The target is a PIN domain-containing protein from Candidatus Uhrbacteria.

Target sequence: MPNTSPEKKRILIDSSVIIAGLLSPSGGSAKVLNACREGGVFCYLSPAIRNEVVRNLPANQPSLKEQFERYASSCQTAEVKDEELNEFVGIVDEKDIHVIIAARNAGADVIVSLNRKHLLDNMRIRNVIHVRIITPKTLIREIAL

Starting minibinder sequence: MTEKEKLEKALEEFIEENPDFGDNFLEDLLKIYSIKQLIKAMDEYIKQGKKPAEAIFKILFKV

Predicted starting complex, target first:
């Protein structure tokens, strides 16, 4: 019999999913963030993704930054070196390259994103990476959340 | 069309394109932003030629 016992997925969550989960607790992105906090998956965060989230949260809502920091404390860090960014220049939108490399350096099984134009539906990326890029809805279905 | 109705219509289009967000998304946003803030920001992107759903995405993620 094939072994269908689940291994915990190693996931990289881009800033869109983190922001969506913080802004909308009732949505699928929030379920993914909860799975990270509860230990249902191995979650990774890069410094660039952290900076993107903080930059995009409303400054007059410090509770959201506090919620983000609680989520971030449950994540492992995926470092990205500046010299690694050159590998995908001209292939991936420059502001998205860090996500691809962070996922590779984390050994991530998937990147979880809501960004269709730049990531989910980007045909240029699909030709050059092995890491799947999926939505929170797809992840939730795959891990039976 | 009132400002709230305009926003609700844009959010309906956004949710169709992004079904990950729940039915309570507007209520969640209004805990953080005022209707006037959301409409003002949305209108700026619409003046740039963005569709309402795309404008919502850009407000949330500044991309």
């Amino acid at each position: 019999m094939p072994n269908t016992s689940p291994e915990k997925k190693r996931i990289l969550i881009d800033s869109s999913v983190i922001i969506a989960g913080l802004l909308s607790p009732s949505g699928g992105s929030a379920k993914v963030l909860n799975a990270c906090r509860e230990g249902g998956v191995f979650c990774y965060l890069s410094p660039a993704i952290r900076n993107e989230v903080v930059r995009n949260l409303p400054a007059n809502q410090p509770s959201l930054k506090e919620q983000f920091e609680r989520y971030a404390s449950s994540c492992q860090t995926a470092e990205v070196k500046d010299e690694e960014l050159n590998e995908f220049v001209g292939i991936v939108d420059e502001k998205d390259i860090h996500v691809i490399i962070a996922a590779r350096n984390a050994g991530a099984d998937v990147i979880v994103s809501l960004n269709r134009k730049h990531l989910l539906d980007n045909m240029r990326i699909r030709n050059v990476i092995h890491v799947r890029i999926i939505t929170p809805k797809t992840l939730i279905r795959e891990i039976a959340l | 069309m009132t400002e709230k109705e305009k926003l609700e219509k844009a959010l309906e289009e956004f949710i169709e394109e992004n079904p990950d967000f729940g039915d309570n998304f507007l209520e969640d946003l209004l805990k953080i932003y005022s209707i006037k803030q959301l409409i003002k920001a949305m209108d700026e992107y619409i003046k740039q030629g963005k569709k309402p759903a795309e404008a919502i995405f850009k407000i949330l993620f500044k991309v």

All structures and binding effects described here are model predictions, not experimental findings.

The first round tests Lys6Arg in binder helix 1, where the lysine makes no lasting contact with the target. In a word, the predicted effect is neutral. Arginine keeps the positive charge and likewise stays off the interface, so the starting design remains the running best.

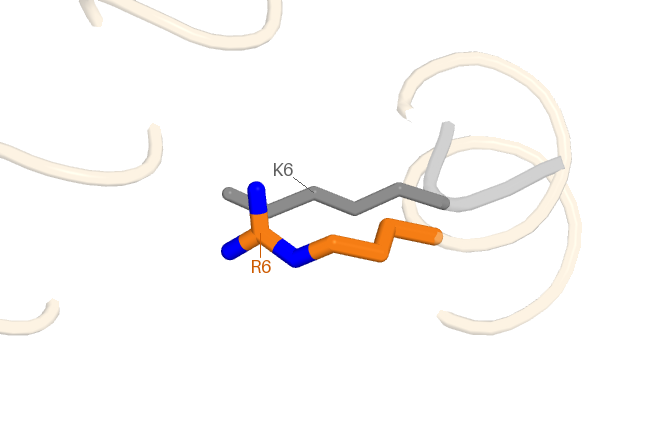
Lys6Arg, with the old side chain gray and the new one orange; target residues, blue in the close-ups, are too distant to appear here. Throughout, dashed lines are the polar contacts of just the one model drawn; the discussion ignores those that don't recur across predictions.

Round 2 makes the edit Asp20Tyr. This binder loop aspartate hydrogen-bonds with target Gly28 and Ser29 and lies against Leu114 and Pro136. The predicted outcome for binding is a steep decline, and the edit is dropped. The variant cannot be placed reliably on the target, perhaps because a bulky ring cannot substitute for a short, charged hydrogen-bond acceptor.

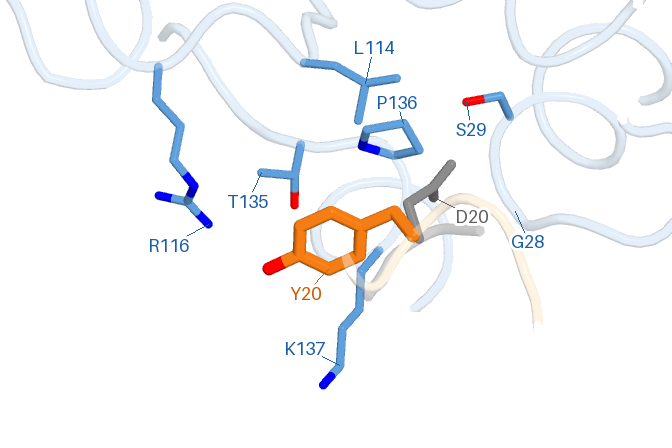
Asp20Tyr near target Gly28, Ser29, Leu114 and Pro136.

Round 3 installs Phe57Trp in binder helix 4, where the phenylalanine rests on target Asn115. The binder is predicted to prove superior and becomes the running best. Tryptophan keeps that contact, plausibly over a broader surface. Binder Asp20 also trades its Gly28 backbone hydrogen bond and Pro136 contact for a salt bridge with target Arg116 and packing against Thr135, which may contribute.

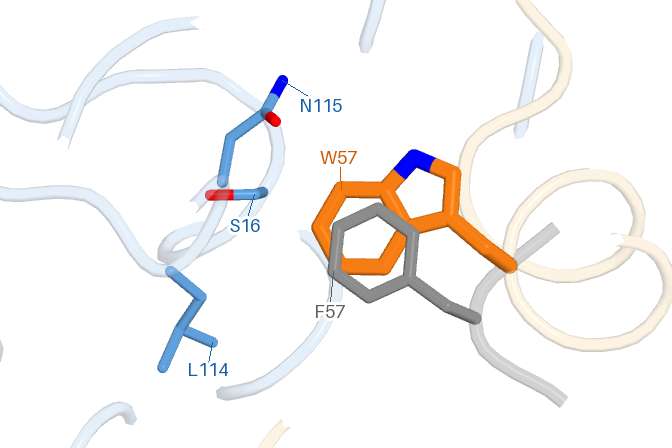
Phe57Trp beside target Ser16, Leu114 and Asn115.

Round 4 examines Ile32Lys in binder helix 2, where the isoleucine nestles against target Leu23, Gln61 and Leu64. Predicted binding is greatly diminished, and isoleucine stays. No dependable complex emerges, probably because a charge is costly to bury between two leucines.

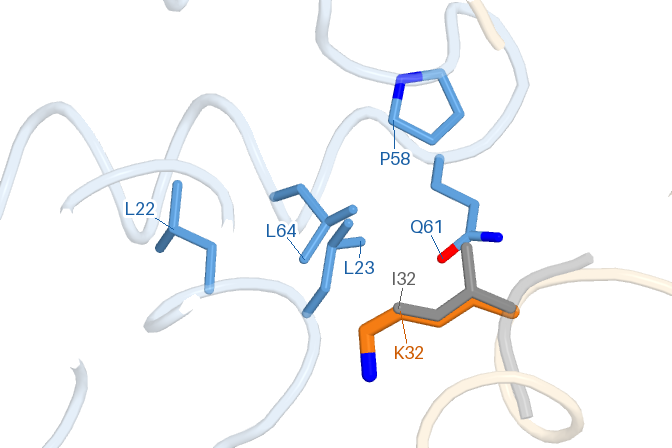
Ile32Lys among target Leu23, Pro58, Gln61 and Leu64.

Round 5 brings Val63Ser to the binder's C-terminus, where the valine only grazes target Lys95. The one-word prediction is better, and the edit is carried forward. Serine has no persistent contact, but neighboring binder Lys62 gains a hydrogen bond to the backbone of target Arg55. A small polar residue may suit this exposed end and let the tail settle.

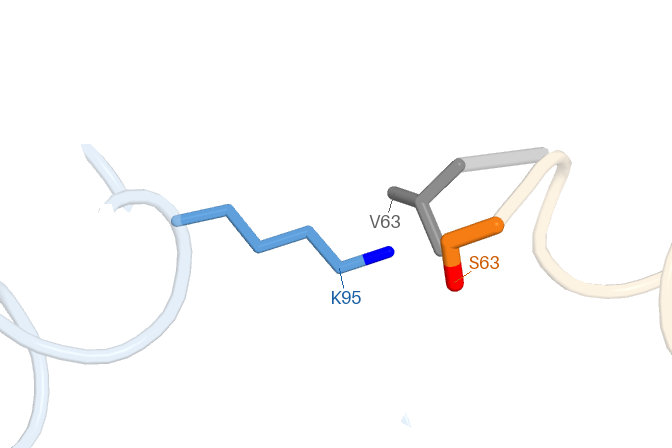
Val63Ser near target Lys95.

Round 6 combines Phe25Ser and Lys62Gln. Binder Phe25, in helix 2, leans on target Ser24, while Lys62 packs against Asn56 and hydrogen-bonds with it and Arg55. The expected result for binding is a large decline, and neither edit is kept. Ser25 loses contact with the target, and Gln62 retains only a backbone hydrogen bond to Asn56. Binder Trp57 gains target Leu114, but the Asp20 salt bridge disappears. Either edit, or both, could be responsible.

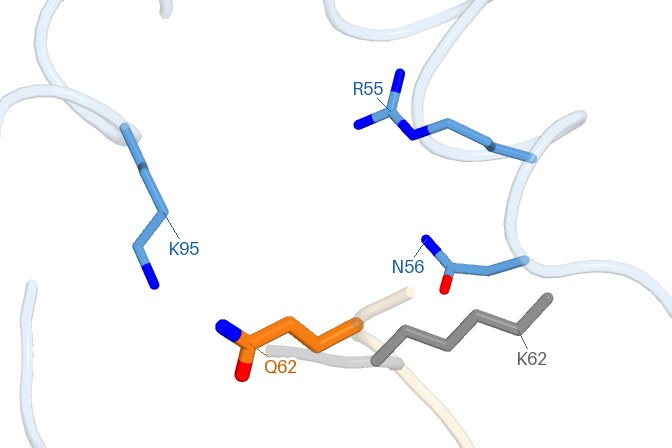
Lys62Gln beside target Arg55, Asn56 and Lys95.

Round 7 pairs Asn24Gly with Ile32Val in binder helix 2. The asparagine brushes target Ser26, and the isoleucine contacts Leu23, Pro58, Gln61 and Leu64. With both installed, the model predicts a superior binder, which becomes the running best. Gly24 skims target Ser24, while Val32 keeps Leu23 and Gln61 and adds a backbone hydrogen bond to the latter. Smaller residues may let the helix sit closer, although the two contributions cannot be separated.

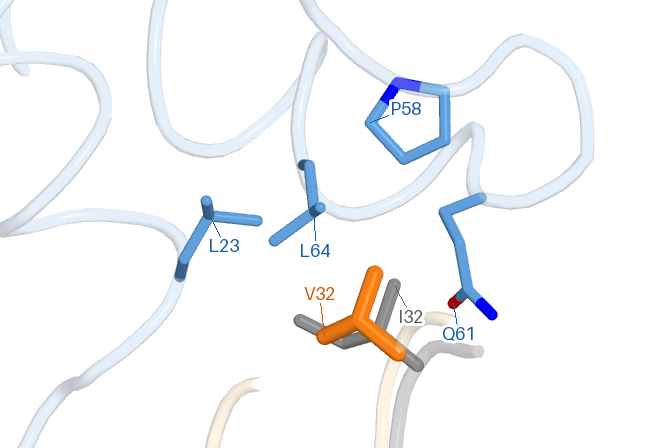
Ile32Val with target Leu23, Pro58, Gln61 and Leu64.

Round 8 examines Phe25Ala, removing a binder ring that covers target Ala20 and Ser24. Binding is predicted to be diminished, so phenylalanine stays. Alanine makes only glancing contact with target Ser24 and Ser26. Binder Phe21 loses target Leu114, and binder Asp20 shifts from Arg116 back toward Gly28. A methyl group is probably too small to fill this space.

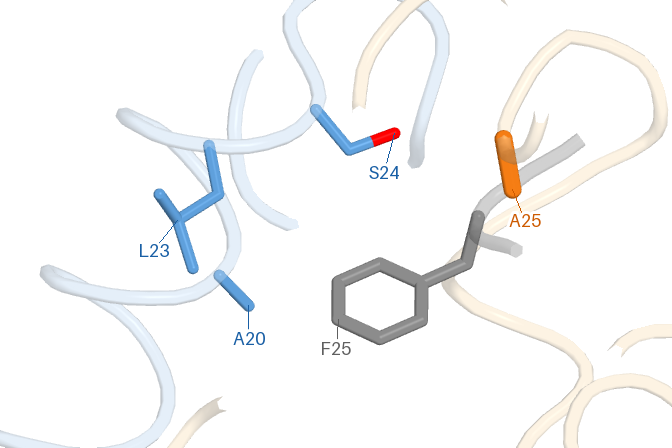
Phe25Ala near target Ala20, Leu23 and Ser24.

Round 9 tests Phe61Ala in the binder's tail, where the phenylalanine lies against target Ser16 and Ile19 and forms a backbone hydrogen bond with Asn56. In short, predicted binding is far worse, and the edit is discarded. The model finds no convincing bound arrangement, suggesting that the ring is a hydrophobic anchor.

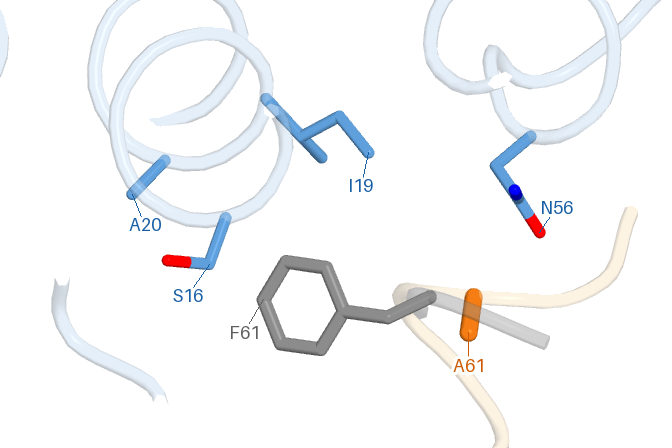
Phe61Ala beside target Ser16, Ile19, Ala20 and Asn56.

Round 10 repeats Lys6Arg on the present running best, whose lysine still has no regular target partner. The computed outcome is essentially no change in binding, and lysine is retained. Arginine again finds no partner, consistent with a position outside the interface.

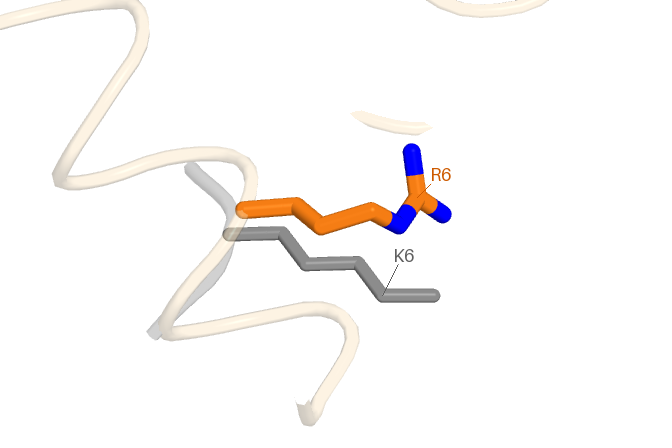
Lys6Arg, with no target residue near enough to draw.

Round 11 installs Leu60Ile in binder helix 4, where the leucine lightly contacts target Ile19, Leu23 and Asn56. The binder is expected to prove inferior, and leucine stays. Isoleucine makes the same light contacts, but binder Lys62 loses its backbone hydrogen bond to Asn56. Branching nearer the backbone may disturb the helix end and the tail beyond it.

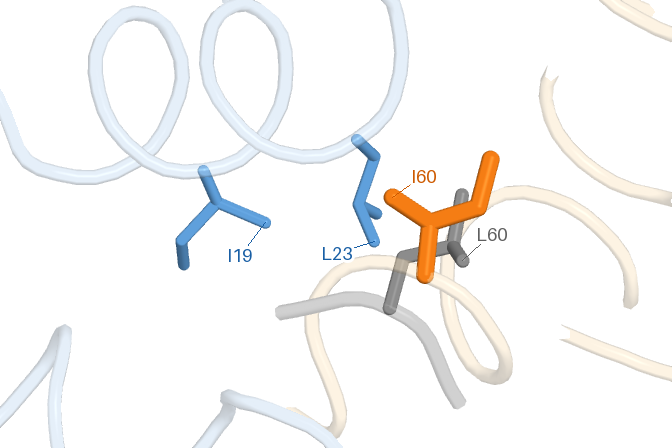
Leu60Ile near target Ile19 and Leu23.

Round 12 examines Val32Gln, replacing the binder valine that sits against target Leu23 and Gln61. Modelled binding is sharply diminished, and valine is kept. Glutamine reaches Leu23 and Leu64 but loses both the packing and the hydrogen bond with Gln61. Together with the lysine result, this suggests that the site prefers compact nonpolar side chains to long polar ones.

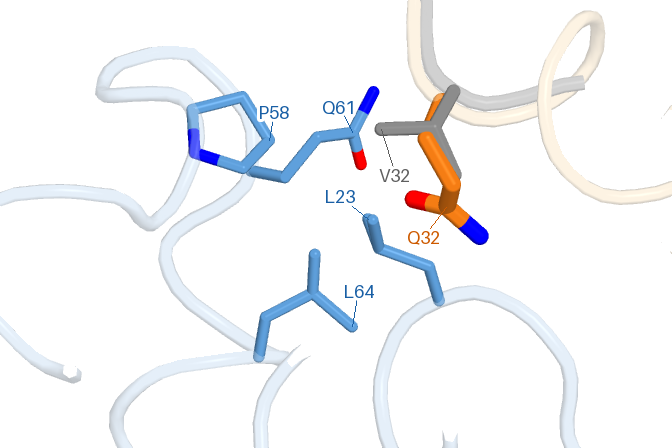
Val32Gln among target Leu23, Pro58, Gln61 and Leu64.

Round 13 tests Phe21Tyr at a binder loop position that contacts target Ala20 and Leu114. Put briefly, the predicted binding is much worse, and the edit is set aside. Tyrosine keeps both contacts, but binder Asp20 exchanges its Arg116 salt bridge for other nearby contacts, Phe25 loses target Ala20, and Phe61 loses its hydrogen bond to Asn56. The added hydroxyl may fit poorly against this nonpolar surface and displace its neighbors.

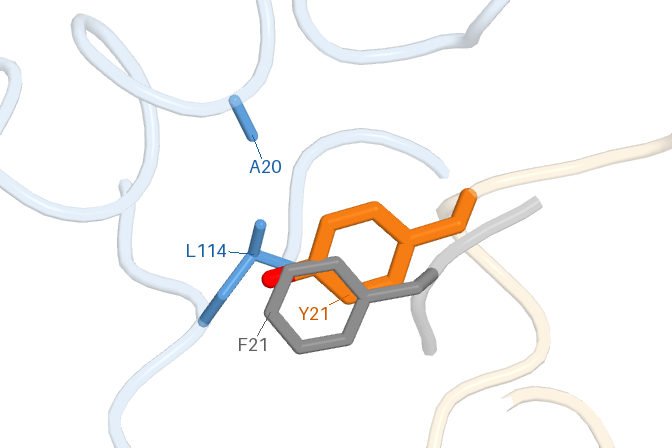
Phe21Tyr against target Ala20 and Leu114.

Round 14 makes the edit Leu60Glu, at the binder leucine bordering target Ile19, Leu23 and Asn56. The predicted outcome is a severe decline in binding, so leucine remains. No reliable binding mode is found. A carboxylate is probably unwelcome beside these hydrophobic residues, and the isoleucine result suggests that shape matters too.

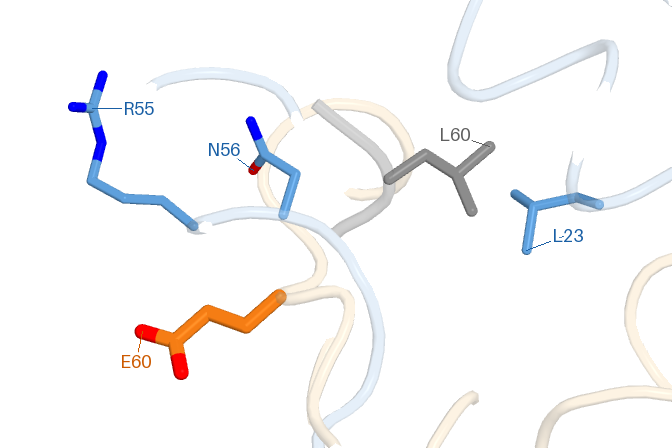
Leu60Glu laid onto the earlier design's pose, near target Leu23, Arg55 and Asn56.

Round 15 installs Asp20Val and Tyr33Ile in the binder's loops. The aspartate pairs with target Arg116 and touches Thr135, while the tyrosine rests on Pro58. The binder is predicted to be greatly inferior, and both edits are dropped. Its position on the target becomes uncertain. Losing the aspartate's polar interactions is a plausible cause, as with Asp20Tyr, but removal of the Tyr33 ring could also matter.

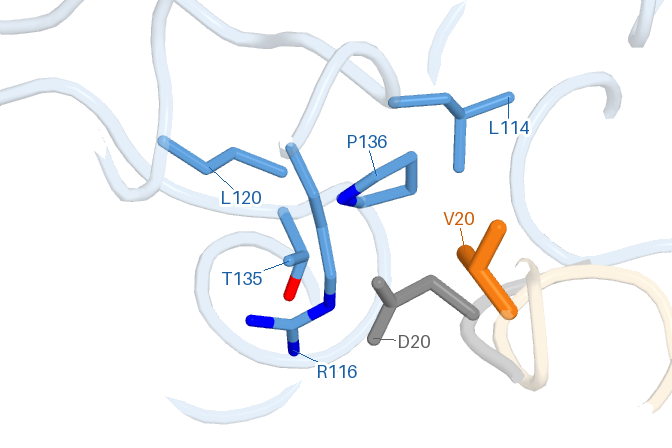
Asp20Val laid onto the earlier design's pose, near target Leu114, Arg116 and Thr135.

Round 16 examines Phe25Met, returning to the binder ring over target Ala20 and Ser24. Predicted binding is about unaffected, and the running best is unchanged. Methionine only skirts target Ser24 and Ser26, binder Asp20 moves from Arg116 toward Gly28, and Phe61 loses its hydrogen bond to Asn56. These contacts resemble those of the alanine variant and do not explain the different outcome, though methionine's greater nonpolar bulk may help.

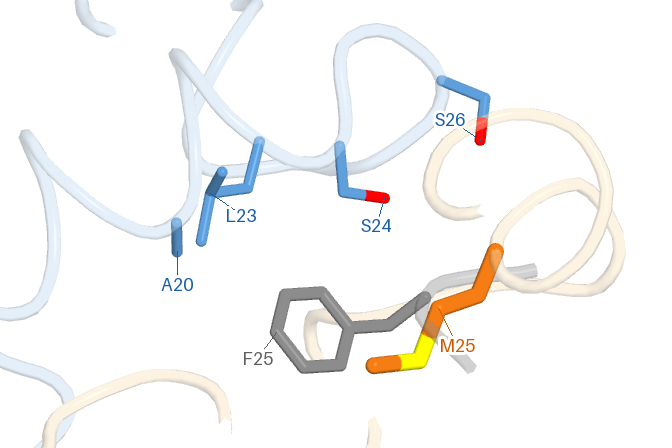
Phe25Met near target Ala20, Leu23, Ser24 and Ser26.

Round 17 tests Ile59Thr in binder helix 4, where the isoleucine has no sustained target contact. In a word, the prediction is better, and the edit is adopted. Threonine just reaches target Asn56, while binder Phe61 loses its backbone hydrogen bond to that residue. The contacts offer no clear reason for the gain.

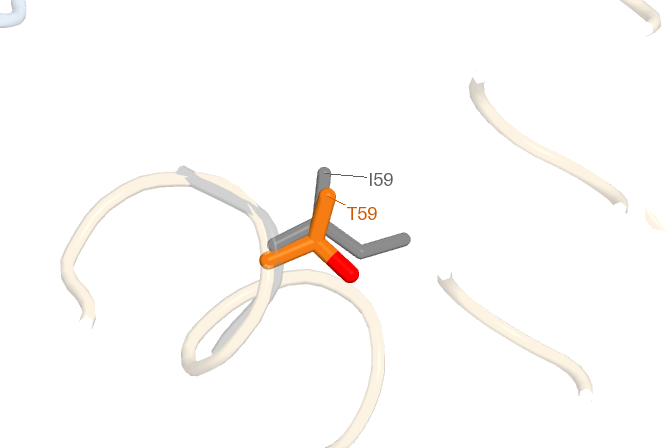
Ile59Thr, with no target residue close enough to show.

The best design overall carries Asn24Gly, Ile32Val, Phe57Trp, Ile59Thr and Val63Ser. It has a confidently modelled interface and is predicted to bind far better than the starting design.

Final sequence: MTEKEKLEKALEEFIEENPDFGDGFLEDLLKVYSIKQLIKAMDEYIKQGKKPAEAIWKTLFKS

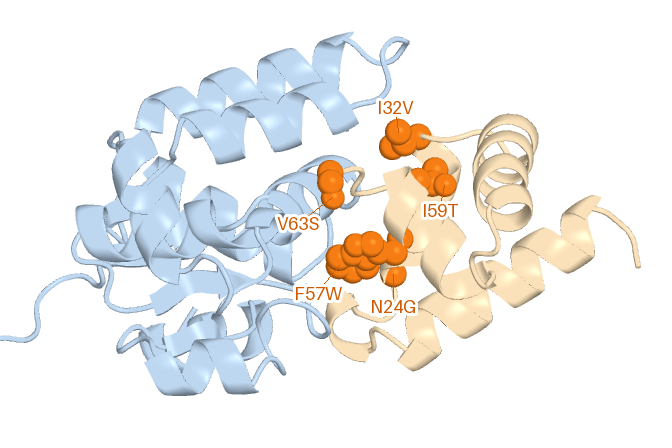
The final complex, with the target pale blue, the binder pale orange and the side chains that differ from the start as orange spheres.

For this target, the predictions favor a nonpolar center edged by polar contacts. The center calls for binder Phe61 against target Ser16 and Ile19, Phe21 against Ala20 and Leu114, and a large nonpolar residue, phenylalanine or methionine, at binder position 25 near target Ser24. Binder position 32 suits a compact hydrophobic side chain against target Leu23 and Gln61, position 60 prefers leucine, and position 57 prefers tryptophan over phenylalanine against target Asn115.

At the edges, the predictions favor keeping binder Asp20 by target Arg116 and Thr135, although the salt bridge itself appears dispensable, and using small polar residues at binder positions 59 and 63. Binder Asp28 hydrogen-bonds with target Ser24 and Ser26, Tyr33 rests on Leu23 and Pro58, and Lys62 bonds through its backbone to Asn56, but none of these three is tested alone. The changes to avoid in the binder are long polar or charged residues at 32, glutamate or isoleucine at 60, tyrosine at 20 or 21, and alanine at 25 or 61.